The target is the chemotaxis protein CheY from Aquisphaera.

Target sequence: MSKTVVHADDSAAVRHWVSQQLGEMDLKVLSVPDGEAALRLLRDAPCDLLLTDLEMPNLDGLALVAAVRGLPSRRFMPVLVLSSHQPDEFEPHRRQGVTGWMVKPIDPEHLRRWIRRVLAG

Starting binder sequence: ESEIVGESFVERMMNALEDASPEELLQMLDSLWAMIEMMDFSEEVKRRFREKLQAVKEEAKGLGEEEAEALLRQEIREVLRLMRRHYEERARQ

In silico complex, binder last:
């Protein structure tokens, strides 16, 4: 059974780019335009990995991660932040719940390799 | 730089470990996988972690529920302790 990735980013170009990088992997990628849409999806659908940008309207990526950790079935699932900012630009309490962080620009081979390794189980 | 993001999550998992459900233990394995890839370890060390976590996951499939939980909890605790030590050593540098 294919693993499911939810990808939240307010840029259609980034959603398309990530979908292309993952396109030949045996994955189901569900792309959403903001954190509220991601949270609604994560309440009801299977998800093995969340990829999220930080700067999104309505519910930003760190707020999304905090909300996801409050969901009964998502307390410890893998979460990767894709951001133009370094993680040390944020106080530790703000980035709680994040399991991985990649700084843009994203090397597509690094992203694919990381996802492949994380989802190999 | 990306490895510093995981320190608080290690503590969250450690605090929940003894009361974690079987589903949560499996999620912890997946997230430890994710975090190890980001940490400042050699590729050899990362490979050893990957092999260990995969072997634990496979061994658990062949066990009864209570034995599987005990195995998962024991192995996750050991990995979390190693990761916490790594962060503590990095903080002293």
């Amino acid at each position: 059974m294919s693993k499911t990735v939810v990808h939240a980013d307010d840029s259609a170009a980034v959603r398309h780019w990530v979908s292309q990088q993952l396109g030949e992997m045996d994955l189901k990628v569900l792309s959403v335009p903001d954190g509220e849409a991601a949270l609604r999806l994560l309440r009801d659908a299977p998800c093995d990995l969340l990829l999220t940008d930080l700067e999104m309207p309505n519910l930003d990526g760190l707020a999304l991660v905090a909300a996801v950790r409050g969901l009964p079935s998502r307390r410890f699932m893998p979460v990767l932040v894709l951001s133009s900012h370094q993680p040390d630009e944020f106080e530790p309490h703000r980035r709680q719940g994040v399991t991985g962080w990649m700084v843009k620009p994203i090397d597509p081979e690094h992203l694919r390799r990381w996802i492949r390794r994380v989802l190999a189980g | 730089e990306s490895e510093i993001v995981g320190e608080s999550f290690v503590e969250r998992m450690m605090n929940a470990l003894e009361d974690a459900s079987p589903e949560e233990l499996l999620q912890m394995l997946d997230s430890l996988w994710a975090m190890i890839e980001m940490m400042d370890f050699s590729e050899e060390v990362k490979r050893r972690f990957r092999e260990k976590l995969q072997a634990v996951k496979e061994e658990a499939k062949g066990l009864g529920e209570e034995e599987a939980e005990a195995l998962l909890r024991q192995e996750i605790r050991e990995v979390l302790r190693l990761m916490r030590r790594h962060y503590e050593e990095r903080a002293r540098q």

All structures and effects described here come from computational prediction, and none has been confirmed by experiment.

## Candidate 1

S8Q+S31E is predicted to diminish binding sharply. Binder Ser8, in helix 1, only grazes target Gln96 and Gly97, while Ser31, in helix 2, hydrogen bonds to the backbone of target Phe76 and Met77. The variant has no reliable pose. A longer, charged glutamate may fit poorly against that backbone, but the swaps are not tested separately.

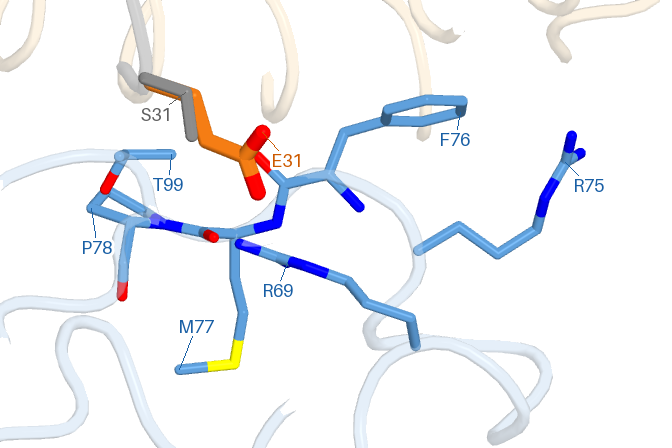
S31E overlaid on the parent pose near target Phe76, Met77 and Pro78, with the old side chain gray, the new one orange and target residues blue. In every panel, a dashed line is a polar contact in that particular model; the text follows the consensus of the predictions, so the two can differ.

## Candidate 2

M38I is expected to reduce affinity. Binder Met38, in helix 2, rests against target Gly100, Met102 and Trp114, and isoleucine no longer reaches Met102. Binder Trp33 gains target Gly121 but loses Arg117, and Ser31 loses its bond to target Met77. Branching close to the backbone may shift how the helix sits.

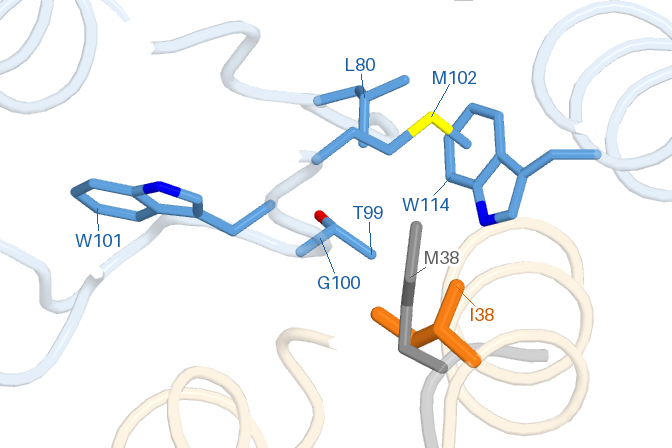
M38I beside target Gly100, Met102 and Trp114.

## Candidate 3

With E24D+M38L, predicted affinity is essentially unchanged. In binder helix 2, Asp24 keeps the glutamate's salt bridge to target Arg75 and its contact with Phe76. Leu38 gives up target Met102, as isoleucine does, so that loss alone probably does not explain the previous result. The parent sequence stays.

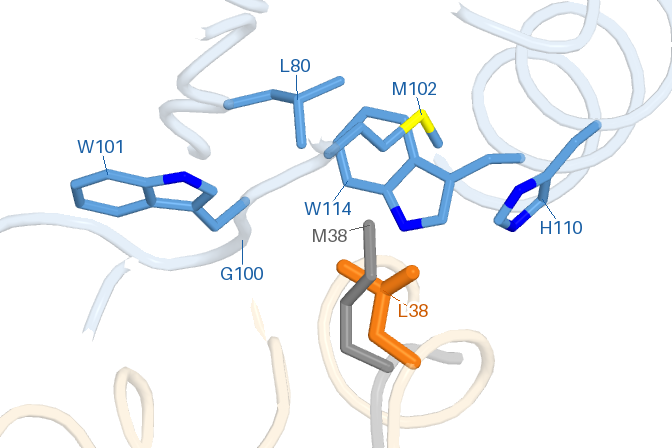
M38L beside target Gly100, Met102 and Trp114.

## Candidate 4

N15A is computed to be neutral. Neither asparagine nor alanine at this helix 1 position makes lasting contact with the target, and the swap is not kept.

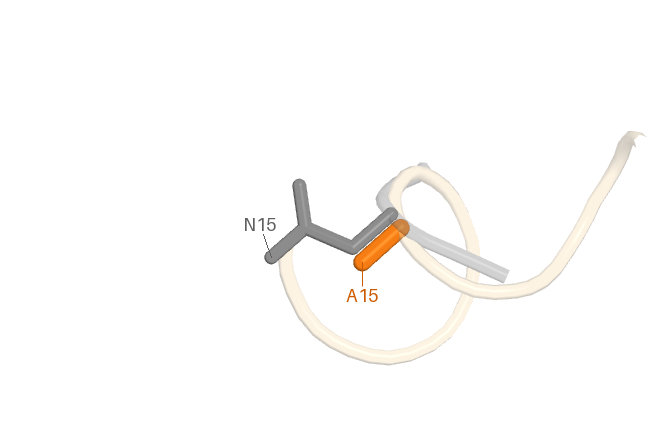
N15A, with no target residue near enough to draw.

## Candidate 5

Q27S is predicted to weaken binding severely. Binder Gln27, in helix 2, hydrogen bonds to the backbone of target Ser73, Phe76 and Met77 and lies against the latter two. Serine is probably too short to span this loop as the glutamine amide does, and the modelled placement becomes uncertain.

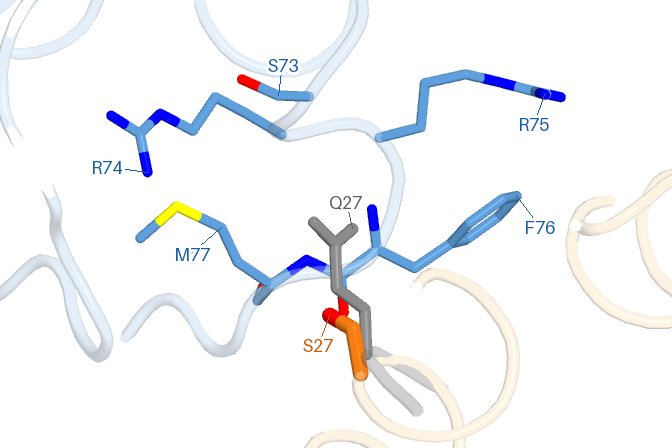
Q27S overlaid on the parent pose near target Ser73, Phe76 and Met77.

## Candidate 6

Predicted affinity is lower for E24A+E43D. Binder Glu24 forms a salt bridge with target Arg75, and Glu43, in helix 3, forms one with target Arg117. Alanine removes the first charge, and aspartate shortens the reach of the second. Either could matter, and no dependable pose emerges to distinguish them.

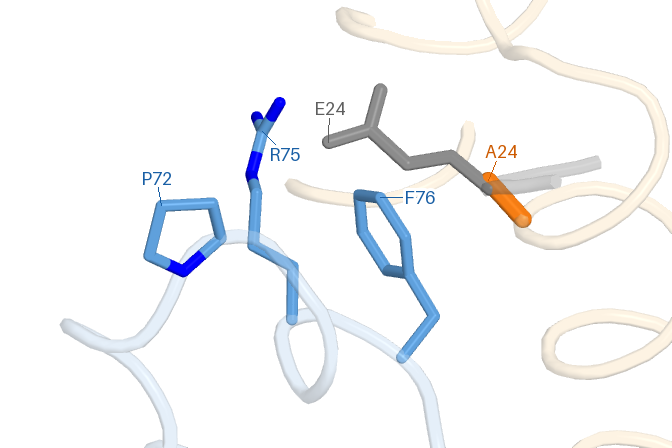
E24A beside target Pro72, Arg75 and Phe76.

## Candidate 7

A34D+K57R is computed to be highly unfavorable. Binder Ala34, in helix 2, sits against target Trp114 and Val118 and hydrogen bonds to Trp114 through its backbone. Binder Lys57, in helix 3, only brushes target Gly121. Burying a carboxylate against hydrophobic side chains is a plausible cause, though the swaps come together and the pose is unresolved.

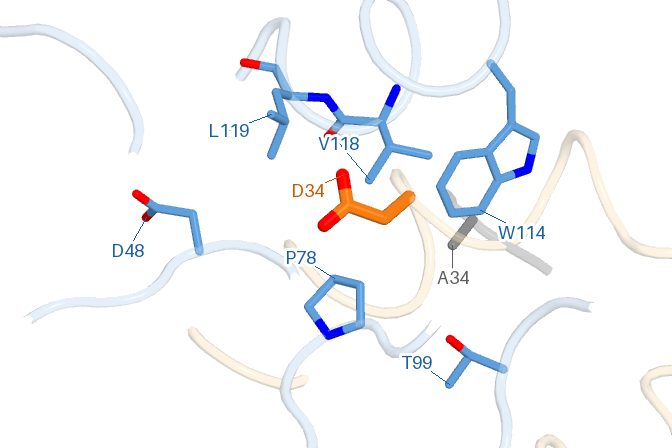
A34D overlaid on the parent pose near target Pro78, Trp114 and Val118.

## Candidate 8

I4S+E24Q is expected to reduce affinity greatly. Binder Ile4, in helix 1, has marginal contact with target Arg95. Glutamine at binder position 24 preserves the glutamate's size but lacks the charge for a salt bridge to target Arg75. That loss may contribute, but without a trustworthy pose, Ser4 cannot be excluded.

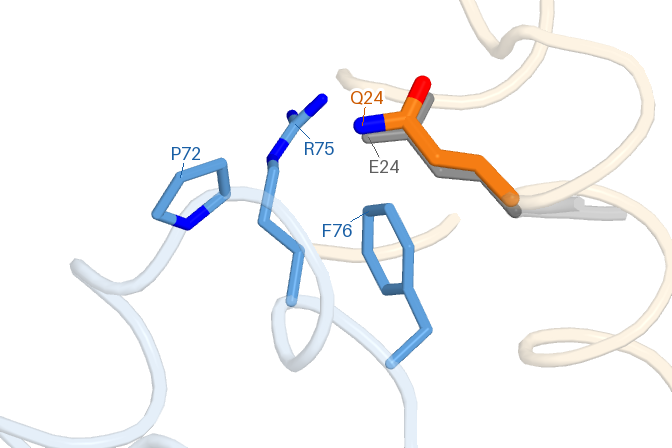
E24Q overlaid on the parent pose near target Arg75 and Phe76.

## Candidate 9

S8Q+W33H is predicted to boost binding substantially, and it becomes the parent sequence. The longer binder Gln8 reaches target Pro92 and settles against Gln96. In helix 2, Trp33 lies against target Arg117 and Val118 and bonds to the Arg117 backbone, whereas His33 only skims them. The added reach of Gln8 may help, although neither swap is isolated. Its presence here points to Glu31 as the likelier problem in candidate 1.

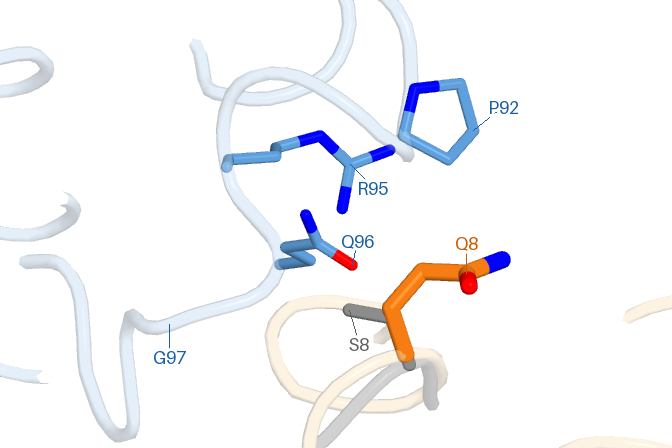
S8Q beside target Pro92, Arg95, Gln96 and Gly97.

## Candidate 10

For I4Q+A34Y, predicted affinity is much lower. Binder position 4 remains on the fringe of target Arg95. Tyr34 keeps target Trp114 and Val118 and adds Leu49, Pro78, Leu80, Thr99 and Gly100, but the backbone bond to Trp114 disappears. Binder Asp30 also comes near the like-charged target Asp48. The bulky ring may displace the helix, so more contact need not mean a better fit.

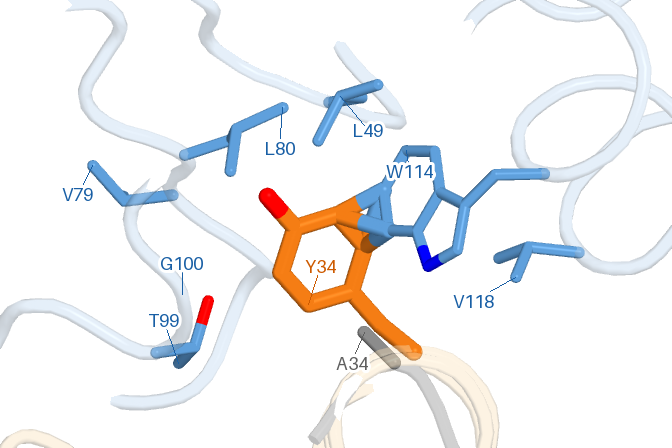
A34Y among target Leu49, Leu80, Thr99, Trp114 and Val118.

## Candidate 11

R12Y+E24A is predicted to weaken binding. In binder helix 1, Arg12 is loosely associated with target Arg69, Phe76 and Gln96, while Tyr12 hydrogen bonds to Arg75 and leans on Phe76. Binder Ala24 still touches Phe76 but loses the Arg75 salt bridge. The tyrosine's contacts apparently do not compensate, consistent with the other candidates lacking this charge.

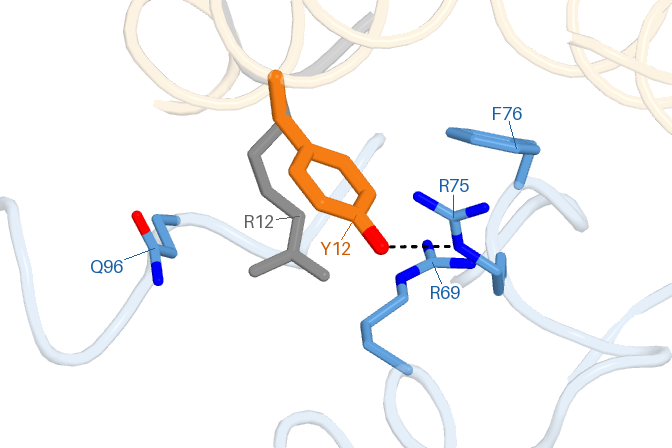
R12Y beside target Arg69, Arg75, Phe76 and Gln96.

## Candidate 12

Q27T+D30V is computed to be unfavorable. Binder Thr27 still touches target Phe76 but loses all of the glutamine's hydrogen bonds to the loop backbone. Val30, also in helix 2, contacts target Pro78 just as aspartate does. Together with Q27S, this suggests that a short hydroxyl side chain cannot replace the long amide.

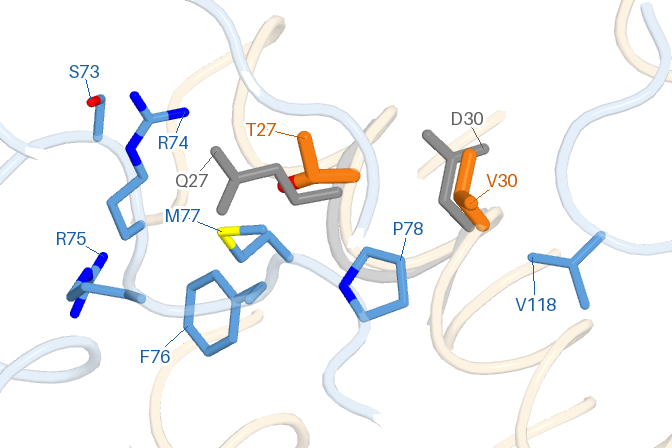
Q27T+D30V along target Ser73, Phe76, Met77 and Pro78.

## Candidate 13

M35I is expected to enhance affinity and is carried into the parent sequence. Both side chains, in binder helix 2, contact target Thr99, so the local contacts do not explain the gain. Elsewhere, binder Ile4 picks up target Pro87, and Gln8 hydrogen bonds to target Arg95 and the Pro92 backbone. Binder Phe9 loses Thr99, and Ser31 loses its Met77 bond. Isoleucine may act indirectly by reseating helix 1.

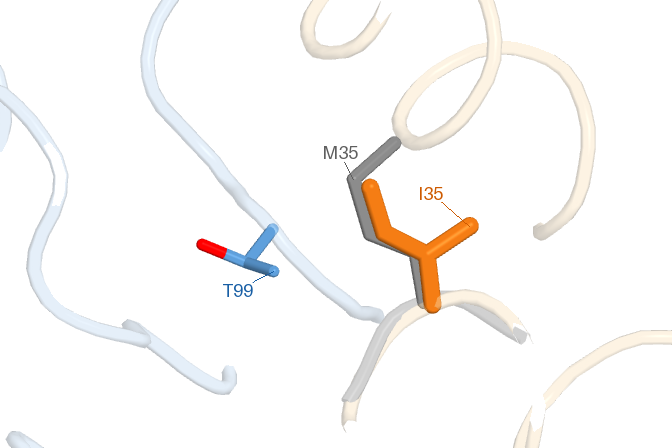
M35I beside target Thr99.

## Candidate 14

F9R+E24D is predicted to diminish binding drastically. Binder Phe9, in helix 1, nestles against target Arg69, Phe76 and Gly97. Arginine would remove the aromatic ring and put a positive charge beside Arg69. The pose is uncertain, but Asp24 is tolerated in candidate 3, making Arg9 the likelier cause.

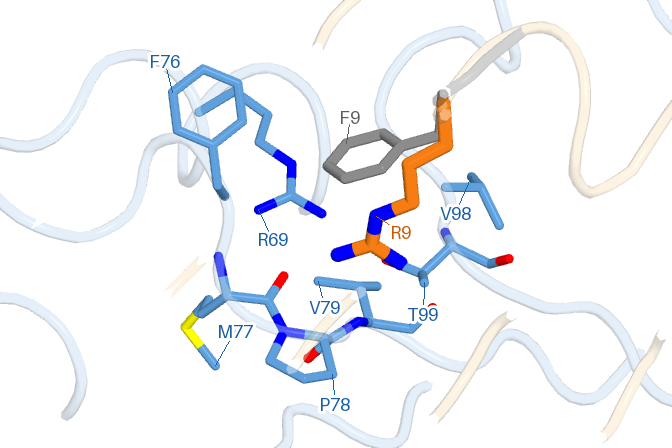
F9R overlaid on the parent pose near target Arg69, Phe76 and Thr99.

## Candidate 15

Predicted affinity is far lower with F9R+S31E, which yields no credible placement. The swaps put charges where binder Phe9 contacts target Phe76 and where Ser31 bonds to that residue's backbone. Each also appears in an earlier, strongly disfavored pair, but their shares cannot be separated.

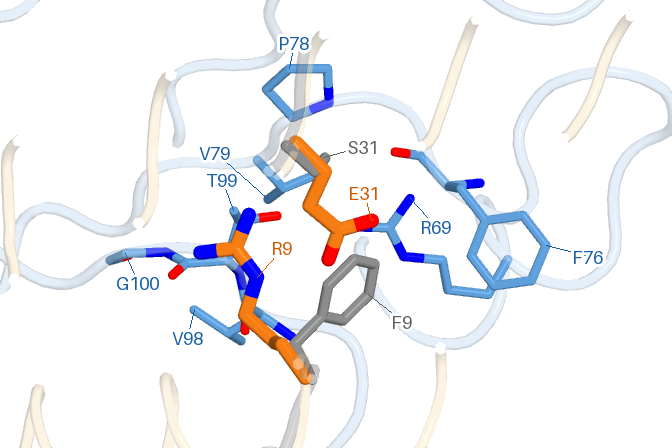
F9R+S31E overlaid on the parent pose near target Arg69, Phe76 and Pro78.

## Candidate 16

S31W+A34I is predicted to weaken binding markedly. Tryptophan removes the binder hydroxyl near the target Phe76 backbone, and isoleucine adds bulk against target Trp114 and Val118. No pose is well defined, but crowding along this face of helix 2 is a reasonable inference.

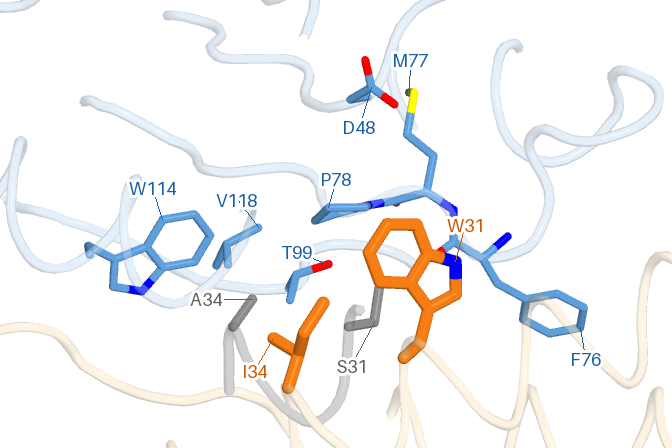
S31W+A34I overlaid on the parent pose near target Phe76, Pro78, Trp114 and Val118.

## Final design and target preferences

The best design is candidate 13, which carries S8Q+W33H+M35I. Its predicted affinity is much higher than that of the starting binder, and its interface is modelled with confidence.

Final binder sequence: ESEIVGEQFVERMMNALEDASPEELLQMLDSLHAIIEMMDFSEEVKRRFREKLQAVKEEAKGLGEEEAEALLRQEIREVLRLMRRHYEERARQ

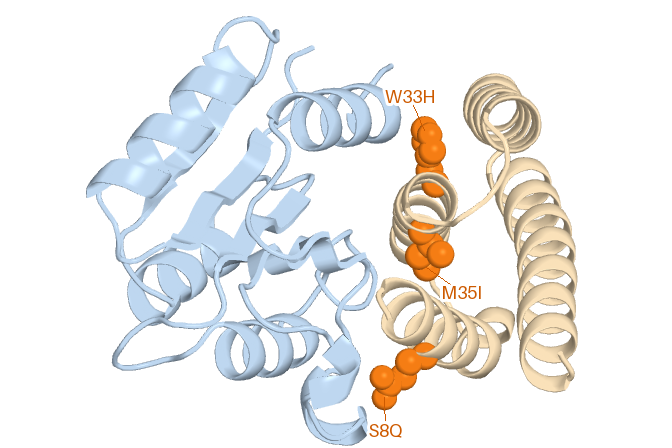
The final complex, with the target pale blue, the binder pale orange and side chains that differ from the start as orange spheres.

The predictions favor a binder that encloses target Phe76 and hydrogen bonds to the surrounding loop. Binder Phe9, Met13, Ala16 and Met28 supply the nonpolar surface, and position 27 needs the long amide of glutamine. An acidic residue at position 24, glutamate or apparently aspartate, pairs with target Arg75.

Further along helix 2, the predictions favor small side chains: serine at 31 by the loop backbone, and alanine at 34 against target Trp114 and Val118. Position 35 prefers isoleucine to methionine, whereas 38 prefers methionine to isoleucine and seems to accept leucine. Binder Glu37 and Glu43 pair with target Arg117, though neither is tested alone. Glutamine at 8, reaching target Pro92, Arg95 and Gln96, is favored in combination with histidine at 33.

The modelled liabilities are arginine at binder position 9, loss of charge at 24, a short side chain at 27, and charge or bulk at 31 and 34. Apart from position 27, these rest on paired swaps and remain inferences.